# Recognition of a DUF458 domain-containing protein by a minibinder

Target, a DUF458 domain-containing protein or one domain of it: MFILIFKDIKGNRIDPLLHTSSLLKIHPQLKIYIGSDSQNLGKKTVYCTVIAYRFGNKGVHYIFNKKSQLLITDIWNRLWHEAELSLDTAVWLNEKLKVKIEIDMDYNYDETHKSFKLISAAKGWANSLGYKVNIKPQIQVATRAADYNCK

Starting binder, 65 residues: MSELEKAISSFSKVDDKLKELLKSKGKKHKKIKEILEENGFTVHELPDGNGFILEYENFGFILEV

Backbone model:
């Protein structure tokens, strides 16, 4: 079973199963969002995957994974892998805990339809696994935290 | 765990303080940042202007605006 290494903002390793369980004890009604983002930096592609926990009005706590791999120049493959990371994380966490998880996907909707089929395919895949997908061109919490930490 | 509980509690208090300001229209980012900093958070504005990345001790938060 593949498990990403999650961390706090100081780089300390966080076990996402124990962390999520602890938060559920504090806030049994918390909502969980998972999202990923990527950036090409030189000869590498950097991926960031976030688990975000909403327990208040506008505020969300998060933990994240960050990893580098060999450059992916094909934008379709790079963006598809973002969905893979998010869904693999969601499947793993949901398998261990009975929690409702939503997937944030922040794909740029291209008016020329370059990414239209990607958005539909990724959303369809997540929906087929039983996850609600959030496509919010203005505000998404997990993918925004992922973008911030992807540098 | 107690450090996590402290961070969550501190964030919940400031979220309550900001509740009406977050609903208001008009320019509010500077006031929100001031309140967050007064309550112990390190504040980074998101590039799109629609929120903040926050730090309290080792814990990260995002606040939607």
């Amino acid at each position: 079973m593949f498990i990403l290494i999650f961390k706090d903002i100081k780089g300390n390793r966080i076990d996402p199963l124990l962390h999520t369980s602890s938060l559920l004890k504090i806030h049994p009604q918390l909502k969980i969002y998972i999202g990923s983002d990527s950036q090409n930096l030189g000869k590498k592609t950097v991926y960031c995957t976030v688990i975000a926990y909403r327990f208040g009005n506008k505020g969300v706590h998060y933990i994240f994974n960050k990893k580098s791999q060999l450059l992916i120049t094909d934008i379709w493959n790079r963006l598809w892998h973002e969905a893979e990371l998010s869904l693999d994380t969601a499947v793993w966490l949901n398998e261990k805990l009975k929690v409702k998880i939503e997937i944030d996907m922040d794909y740029n909707y291209d008016e020329t339809h370059k990414s239209f089929k990607l958005i539909s395919a990724a959303k369809g895949w997540a929906n087929s696994l039983g996850y609600k997908v959030n496509i919010k061109p203005q505000i998404q919490v997990a993918t925004r935290a992922a973008d911030y930490n992807c540098k | 765990m107690s450090e996590l509980e402290k961070a969550i509690s501190s964030f919940s208090k400031v979220d309550d303080k900001l509740k009406e300001l977050l609903k208001s229209k008009g320019k509010k980012h500077k006031k929100i940042k001031e309140i967050l900093e007064e309550n112990g958070f390190t504040v980074h504005e998101l590039p799109d202007g629609n929120g903040f990345i926050l730090e309290y001790e080792n814990f990260g938060f995002i606040l939607e605006v």

The site centres on the target strand carrying V60, H61 and Y62, which pairs with the binder's third strand through backbone hydrogen bonds. The binder's first helix lies against target helix residues H19, L23 and I26 and the target loop from F55 to K58. Target I9 and K10, in another loop, and R144 and Y148, in another helix, extend the surface.

All structures here are predicted, and each effect reflects a model's assessment of the interface rather than a measurement. Each design is made from the best so far, called the reference, and compared with it.

## The paired strand and its surroundings

The swap E57K, in the binder loop before the third strand, leaves the modelled interaction about the same. Glutamate and lysine both merely graze target I9 and K10, which may be why reversing the charge matters so little. The starting binder remains the reference.

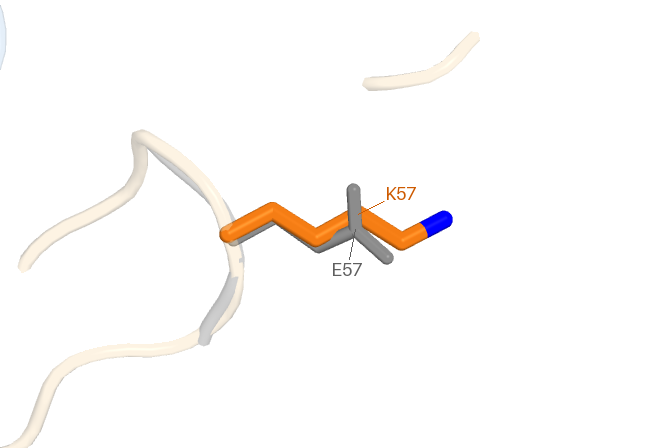
E57K is shown with the old side chain gray and the new one orange; target residues, blue in close-ups, are too distant to appear here. Each close-up shows one of several predicted models, with close polar atoms joined by dashes; a bond that most other predictions lack is treated as absent in the text.

With I53T in the second strand and F59Y in the third, the modelled interaction is essentially unchanged. The more polar replacements keep the old partners, T53 against target Y148 and Y59 against target H61. Binder E55 gains a salt bridge to target K10, and binder I62 reaches target Y62 and A145, but without net benefit. Neither swap is kept.

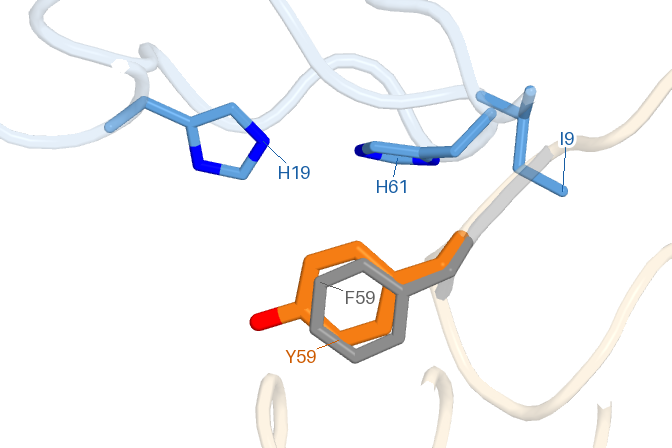
F59Y is shown with target I9, H19 and H61.

Combining E5D and F11D in the first helix makes the modelled interaction weaker. The shorter D5 only brushes target I26, where glutamate rested against it. D11 trades the ring's contact with target G59 for hydrogen bonds to target N57 and the G59 backbone, while binder I8 leaves target L23 and H61. The new polar bonds may not repay the lost nonpolar packing, though neither swap can be blamed alone.

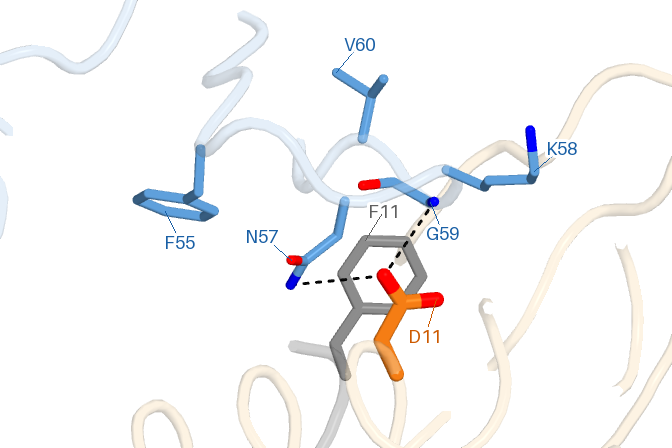
F11D is shown with target F55, N57, K58, G59 and V60.

The modelled interaction gets much weaker when I53V in the second strand accompanies F61R in the third. In the reference, I53 meets target Y148 and F61 lies against target V60 and H61. The new design cannot be placed reliably, so its contacts are unknown. A charge replacing a packed aromatic ring is a plausible cause.

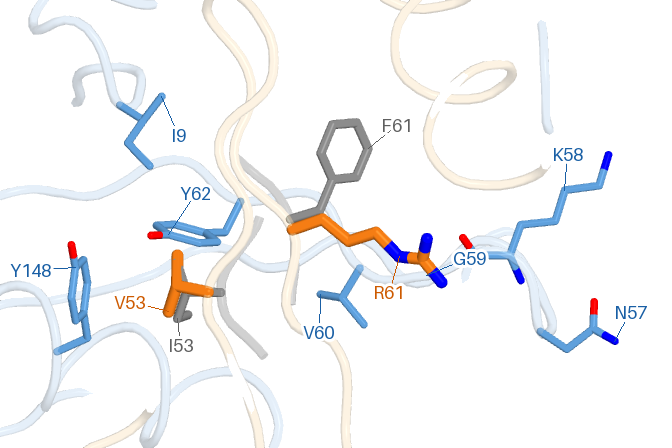
F61R and I53V are shown with target residues including V60, Y62 and Y148.

E55Q in the second strand and E57M in the following loop make no appreciable difference to the modelled interaction. Q55 leans on target I9 just as glutamate does, and M57 only skims target K10. Neither negative charge seems essential, and the reference stands.

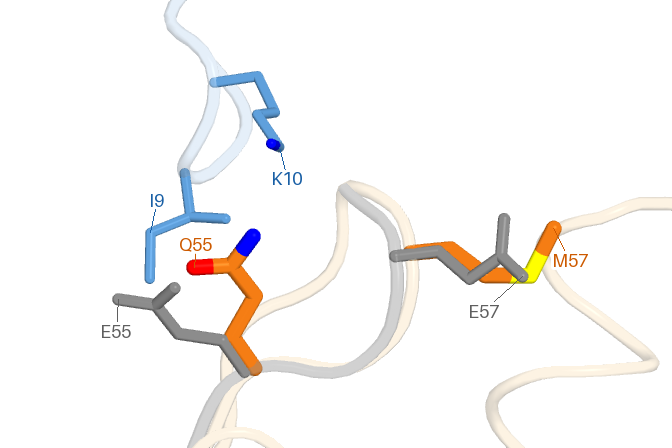
E55Q and E57M are shown beside target I9 and K10.

A design pairing L22E in the first helix with the loop swap D48E has a much weaker modelled interaction. The reference sets L22 against target K58 and joins D48 to target R144 by a salt bridge. With no dependable placement for the new binder, the loss of a hydrophobic side chain cannot be separated from the lengthening of an acidic one.

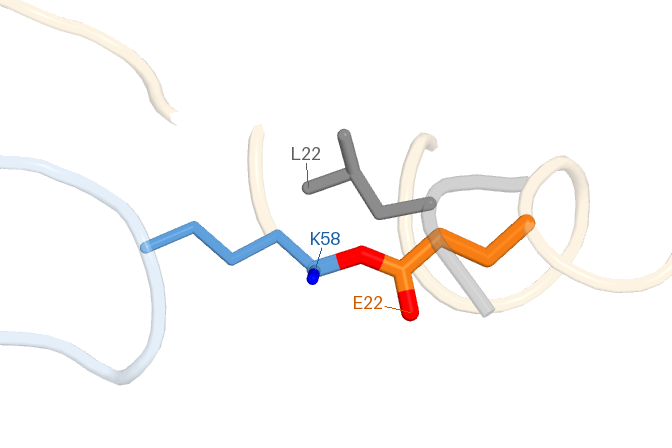
L22E is shown with target K58.

F61L alone, in the third strand, makes the modelled interaction much weaker. The ring that lay against target V60 and H61 is gone, and the binder's position becomes uncertain. Because leucine is also nonpolar, this spot appears to need the size or flat shape of phenylalanine as well as its hydrophobicity.

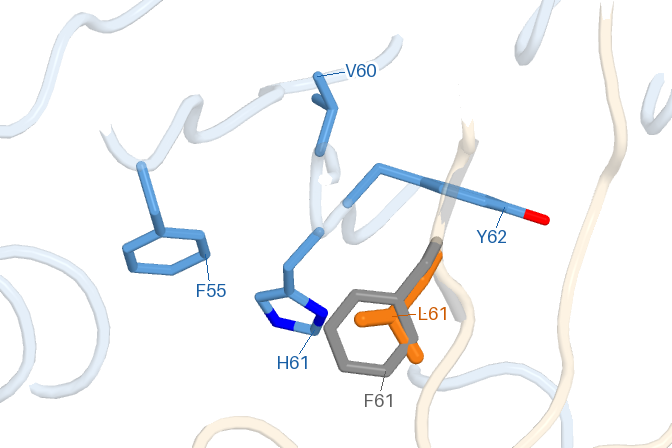
F61L is shown with target F55, V60, H61 and Y62.

With F61Y at the same position, the modelled interaction gets weaker. Tyrosine preserves the contacts with target V60 and H61, although binder I8 loses touch with target H61. Retaining a ring probably explains why the cost is smaller than with leucine, while the added hydroxyl may crowd a snug, nonpolar space. Phenylalanine stays.

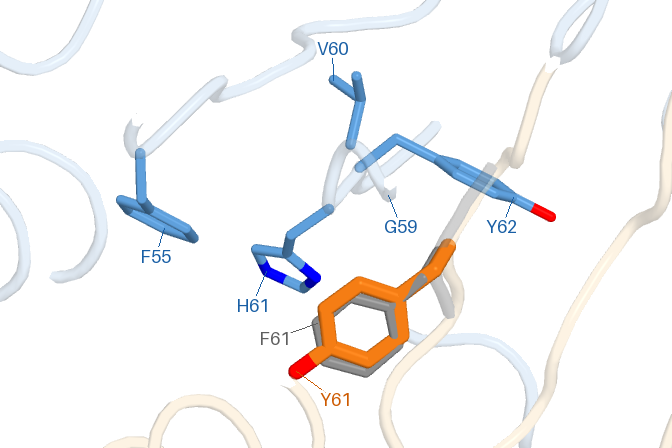
F61Y is shown with target F55 and G59 through Y62.

## The loop and helix flanking the strand

N58E, in the loop before the third strand, leaves the modelled interaction much as it is. The backbone hydrogen bond to target I9 and the contact with target K10 persist. The new carboxylate sits near the like charge of target D8, a repulsion that K10 may offset. The swap is not retained.

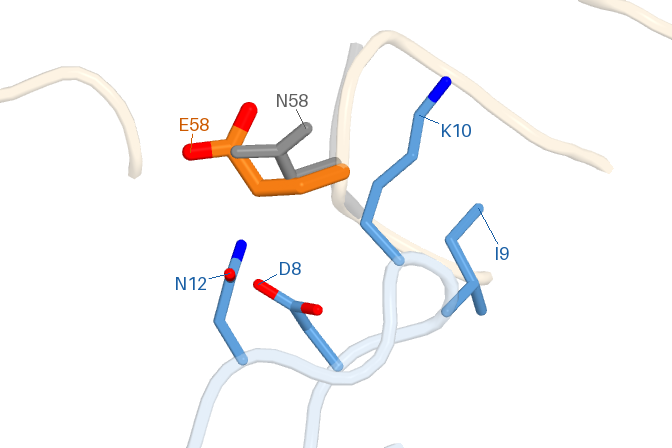
N58E is shown with target D8, I9, K10 and N12.

The modelled interaction also holds steady when I8Y in the first helix joins N58R in the loop. Y8 keeps target F55 but exchanges target L23 and H61 for I26 and H27, hydrogen bonding to the latter. R58 keeps the backbone bond to target I9 and adds a salt bridge to target D8. Gains and losses may cancel, or water may compete for these polar groups. The reference is still the starting binder.

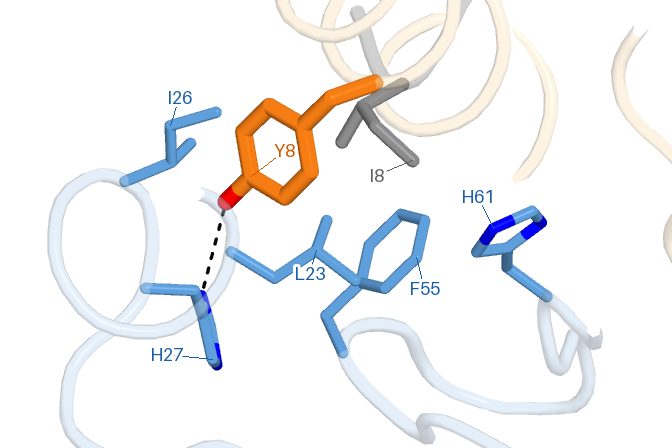
I8Y is shown with target L23, I26, H27, F55 and H61.

## Side chains along the third strand

Together, F59Q and F61L make the modelled interaction much weaker. They remove two rings that contact target H61, one of which also meets target V60, and no trustworthy arrangement of the complex emerges. Since F61L alone causes a large loss, this design says little about glutamine at position 59.

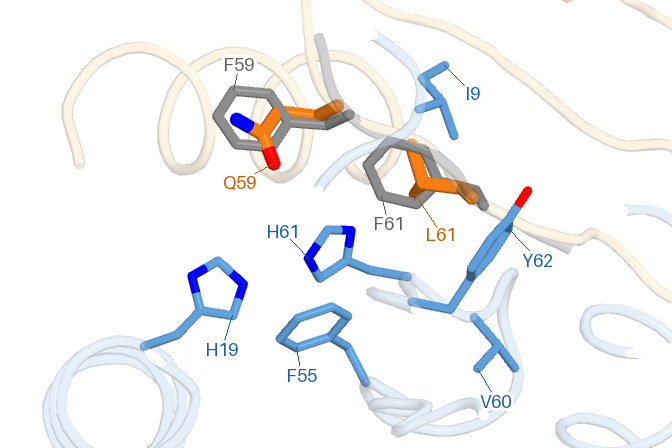
F61L and F59Q are shown with target residues including H19, V60 and H61.

With G60N, between those positions, the modelled interaction gets stronger. Glycine offers only backbone hydrogen bonds, to target H61 and Y62. Asparagine keeps them and lays a side chain against target I9 and Y62, apparently filling unused space. Nearby, binder I53 reaches target Y62, binder F59 meets target H19, and binder N58 hydrogen bonds to target D8. This design becomes the reference.

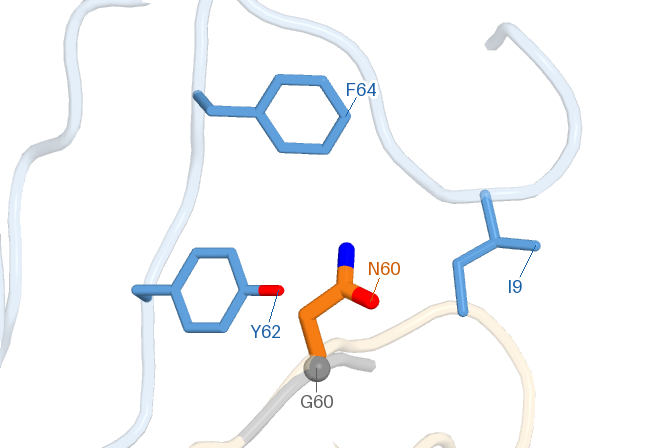
G60N is shown with target I9, Y62 and F64.

## The first helix and the target's loops

D15H, in the first helix, makes the modelled interaction weaker than that of the G60N reference. Aspartate hydrogen bonds to the backbone of target N57, whereas histidine bonds to that of target K58. Binder L22 loses target K58, binder I8 loses target H61, and binder N58 gives up its bond to target D8. In this background, the bulkier ring may shift how the binder sits.

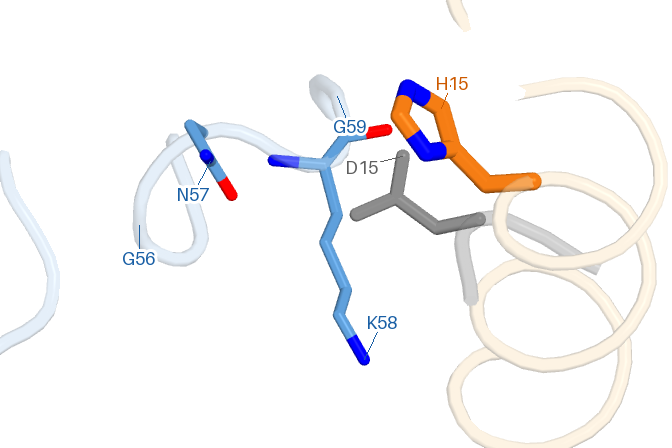
D15H is shown with target G56, N57, K58 and G59.

On its own, L22E in the same helix gives a much weaker modelled interaction. Leucine rests against target K58, and glutamate might be expected to pair with that lysine, yet it makes no consistent contact with the target. Lysine has a long hydrocarbon stem as well as a charged tip, so nonpolar packing may be what counts here. Leucine might also steady the binder's own fold.

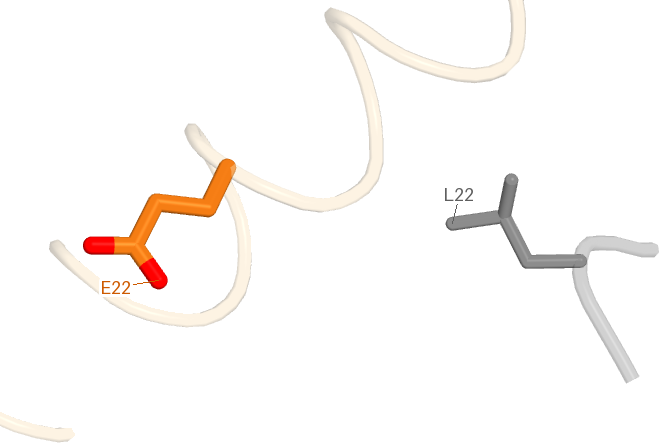
L22E is shown with the old binder laid onto the new pose and no target residue near enough to draw.

When F11L in the first helix is combined with F61R in the third strand, the modelled interaction gets much weaker. The rings that covered target G59, V60 and H61 are removed, and the binder has no reliable position. Both designs containing F61R suffer large losses, which points to the arginine, although neither isolates it.

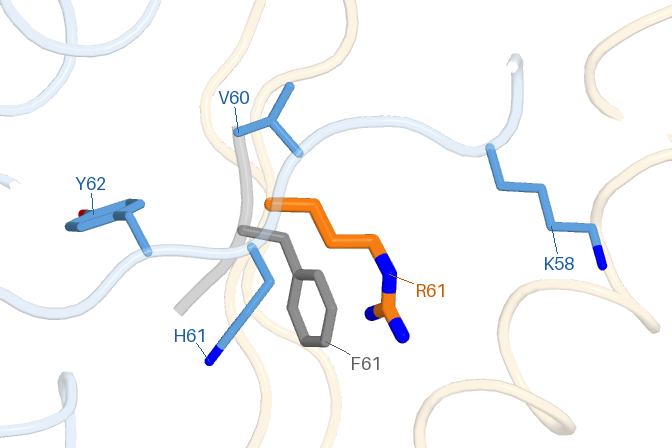
F61R is shown with target K58, V60, H61 and Y62.

S9M in the first helix and N58Q in the loop make the modelled interaction stronger. Neither serine nor methionine at binder position 9 has a lasting contact with the target. Q58 still touches target D8 and K10 and keeps the backbone bond to target I9, but lacks asparagine's hydrogen bond to D8. These contacts do not explain the gain, and neither swap can be credited alone. Both join G60N in the new reference.

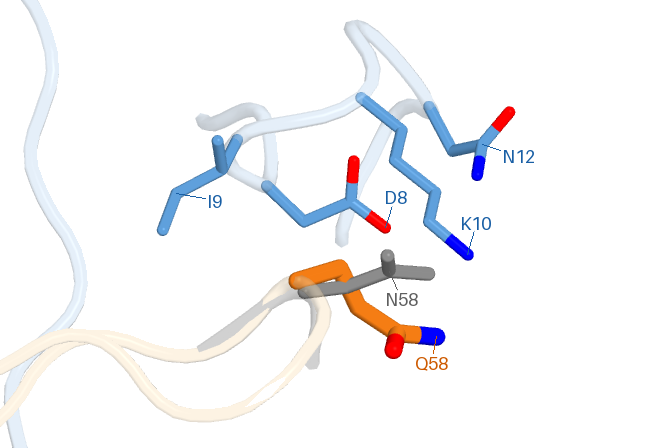
N58Q is shown with target D8, I9, K10 and N12.

Made on this reference, D15H leaves the modelled interaction about the same. Histidine now preserves aspartate's hydrogen bond to the backbone of target N57, and leans on target K58. Binder H44 gains a hydrogen bond to target Y148, while binder I8 loses target L23 and H61. The cost of this swap seems to depend on the surrounding sequence, and aspartate is retained.

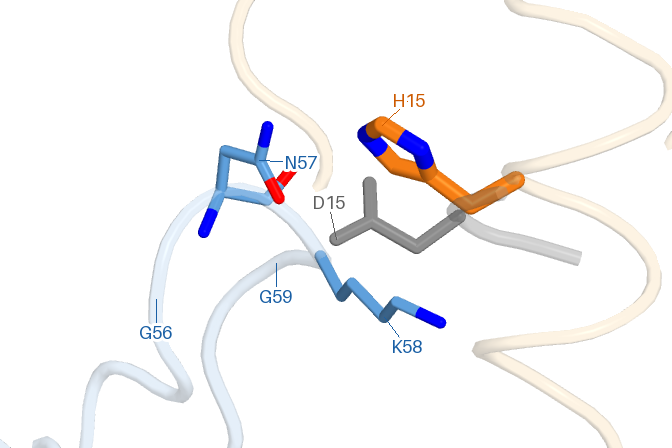
D15H is shown beside the target segment from G56 to G59.

## The interface as a whole

The best design overall carries S9M, N58Q and G60N, and its modelled interaction is stronger than that of the starting binder.

Its sequence is: MSELEKAIMSFSKVDDKLKELLKSKGKKHKKIKEILEENGFTVHELPDGNGFILEYEQFNFILEV

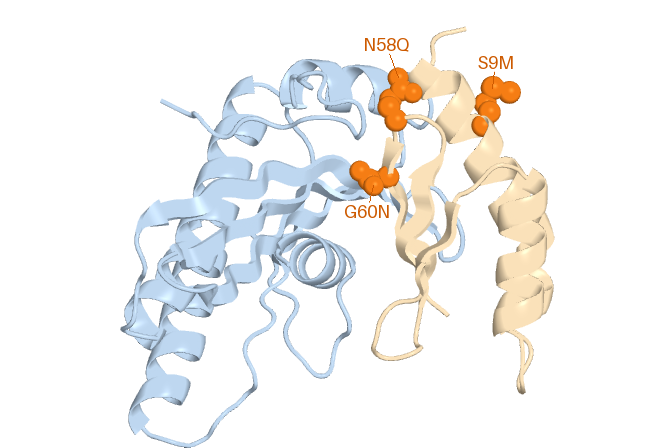
The whole final complex is shown with the target pale blue, the binder pale orange and the side chains that differ from the start as orange spheres.

The predictions favor a binder strand paired with the target backbone from K58 to Y62. Phenylalanine is preferred at binder position 61, against target V60 and H61, and asparagine improves on glycine at position 60, beside target I9 and Y62. Binder I62 adds nonpolar packing and binder E64 a salt bridge to target R54, though neither is varied.

Along the binder helix, the predictions favor leucine at 22 against target K58. The best design also keeps hydrophobic I8 and F11, with D15 bonded to the target loop, while its M9 and Q58 are supported only as a pair. Binder positions 55, 57 and 58 tolerate changes of charge, and added salt bridges to target D8 or K10 come with no clear predicted gain. The changes to avoid are leucine, tyrosine and probably arginine at 61, glutamate at 22, and aspartates at 5 and 11 together.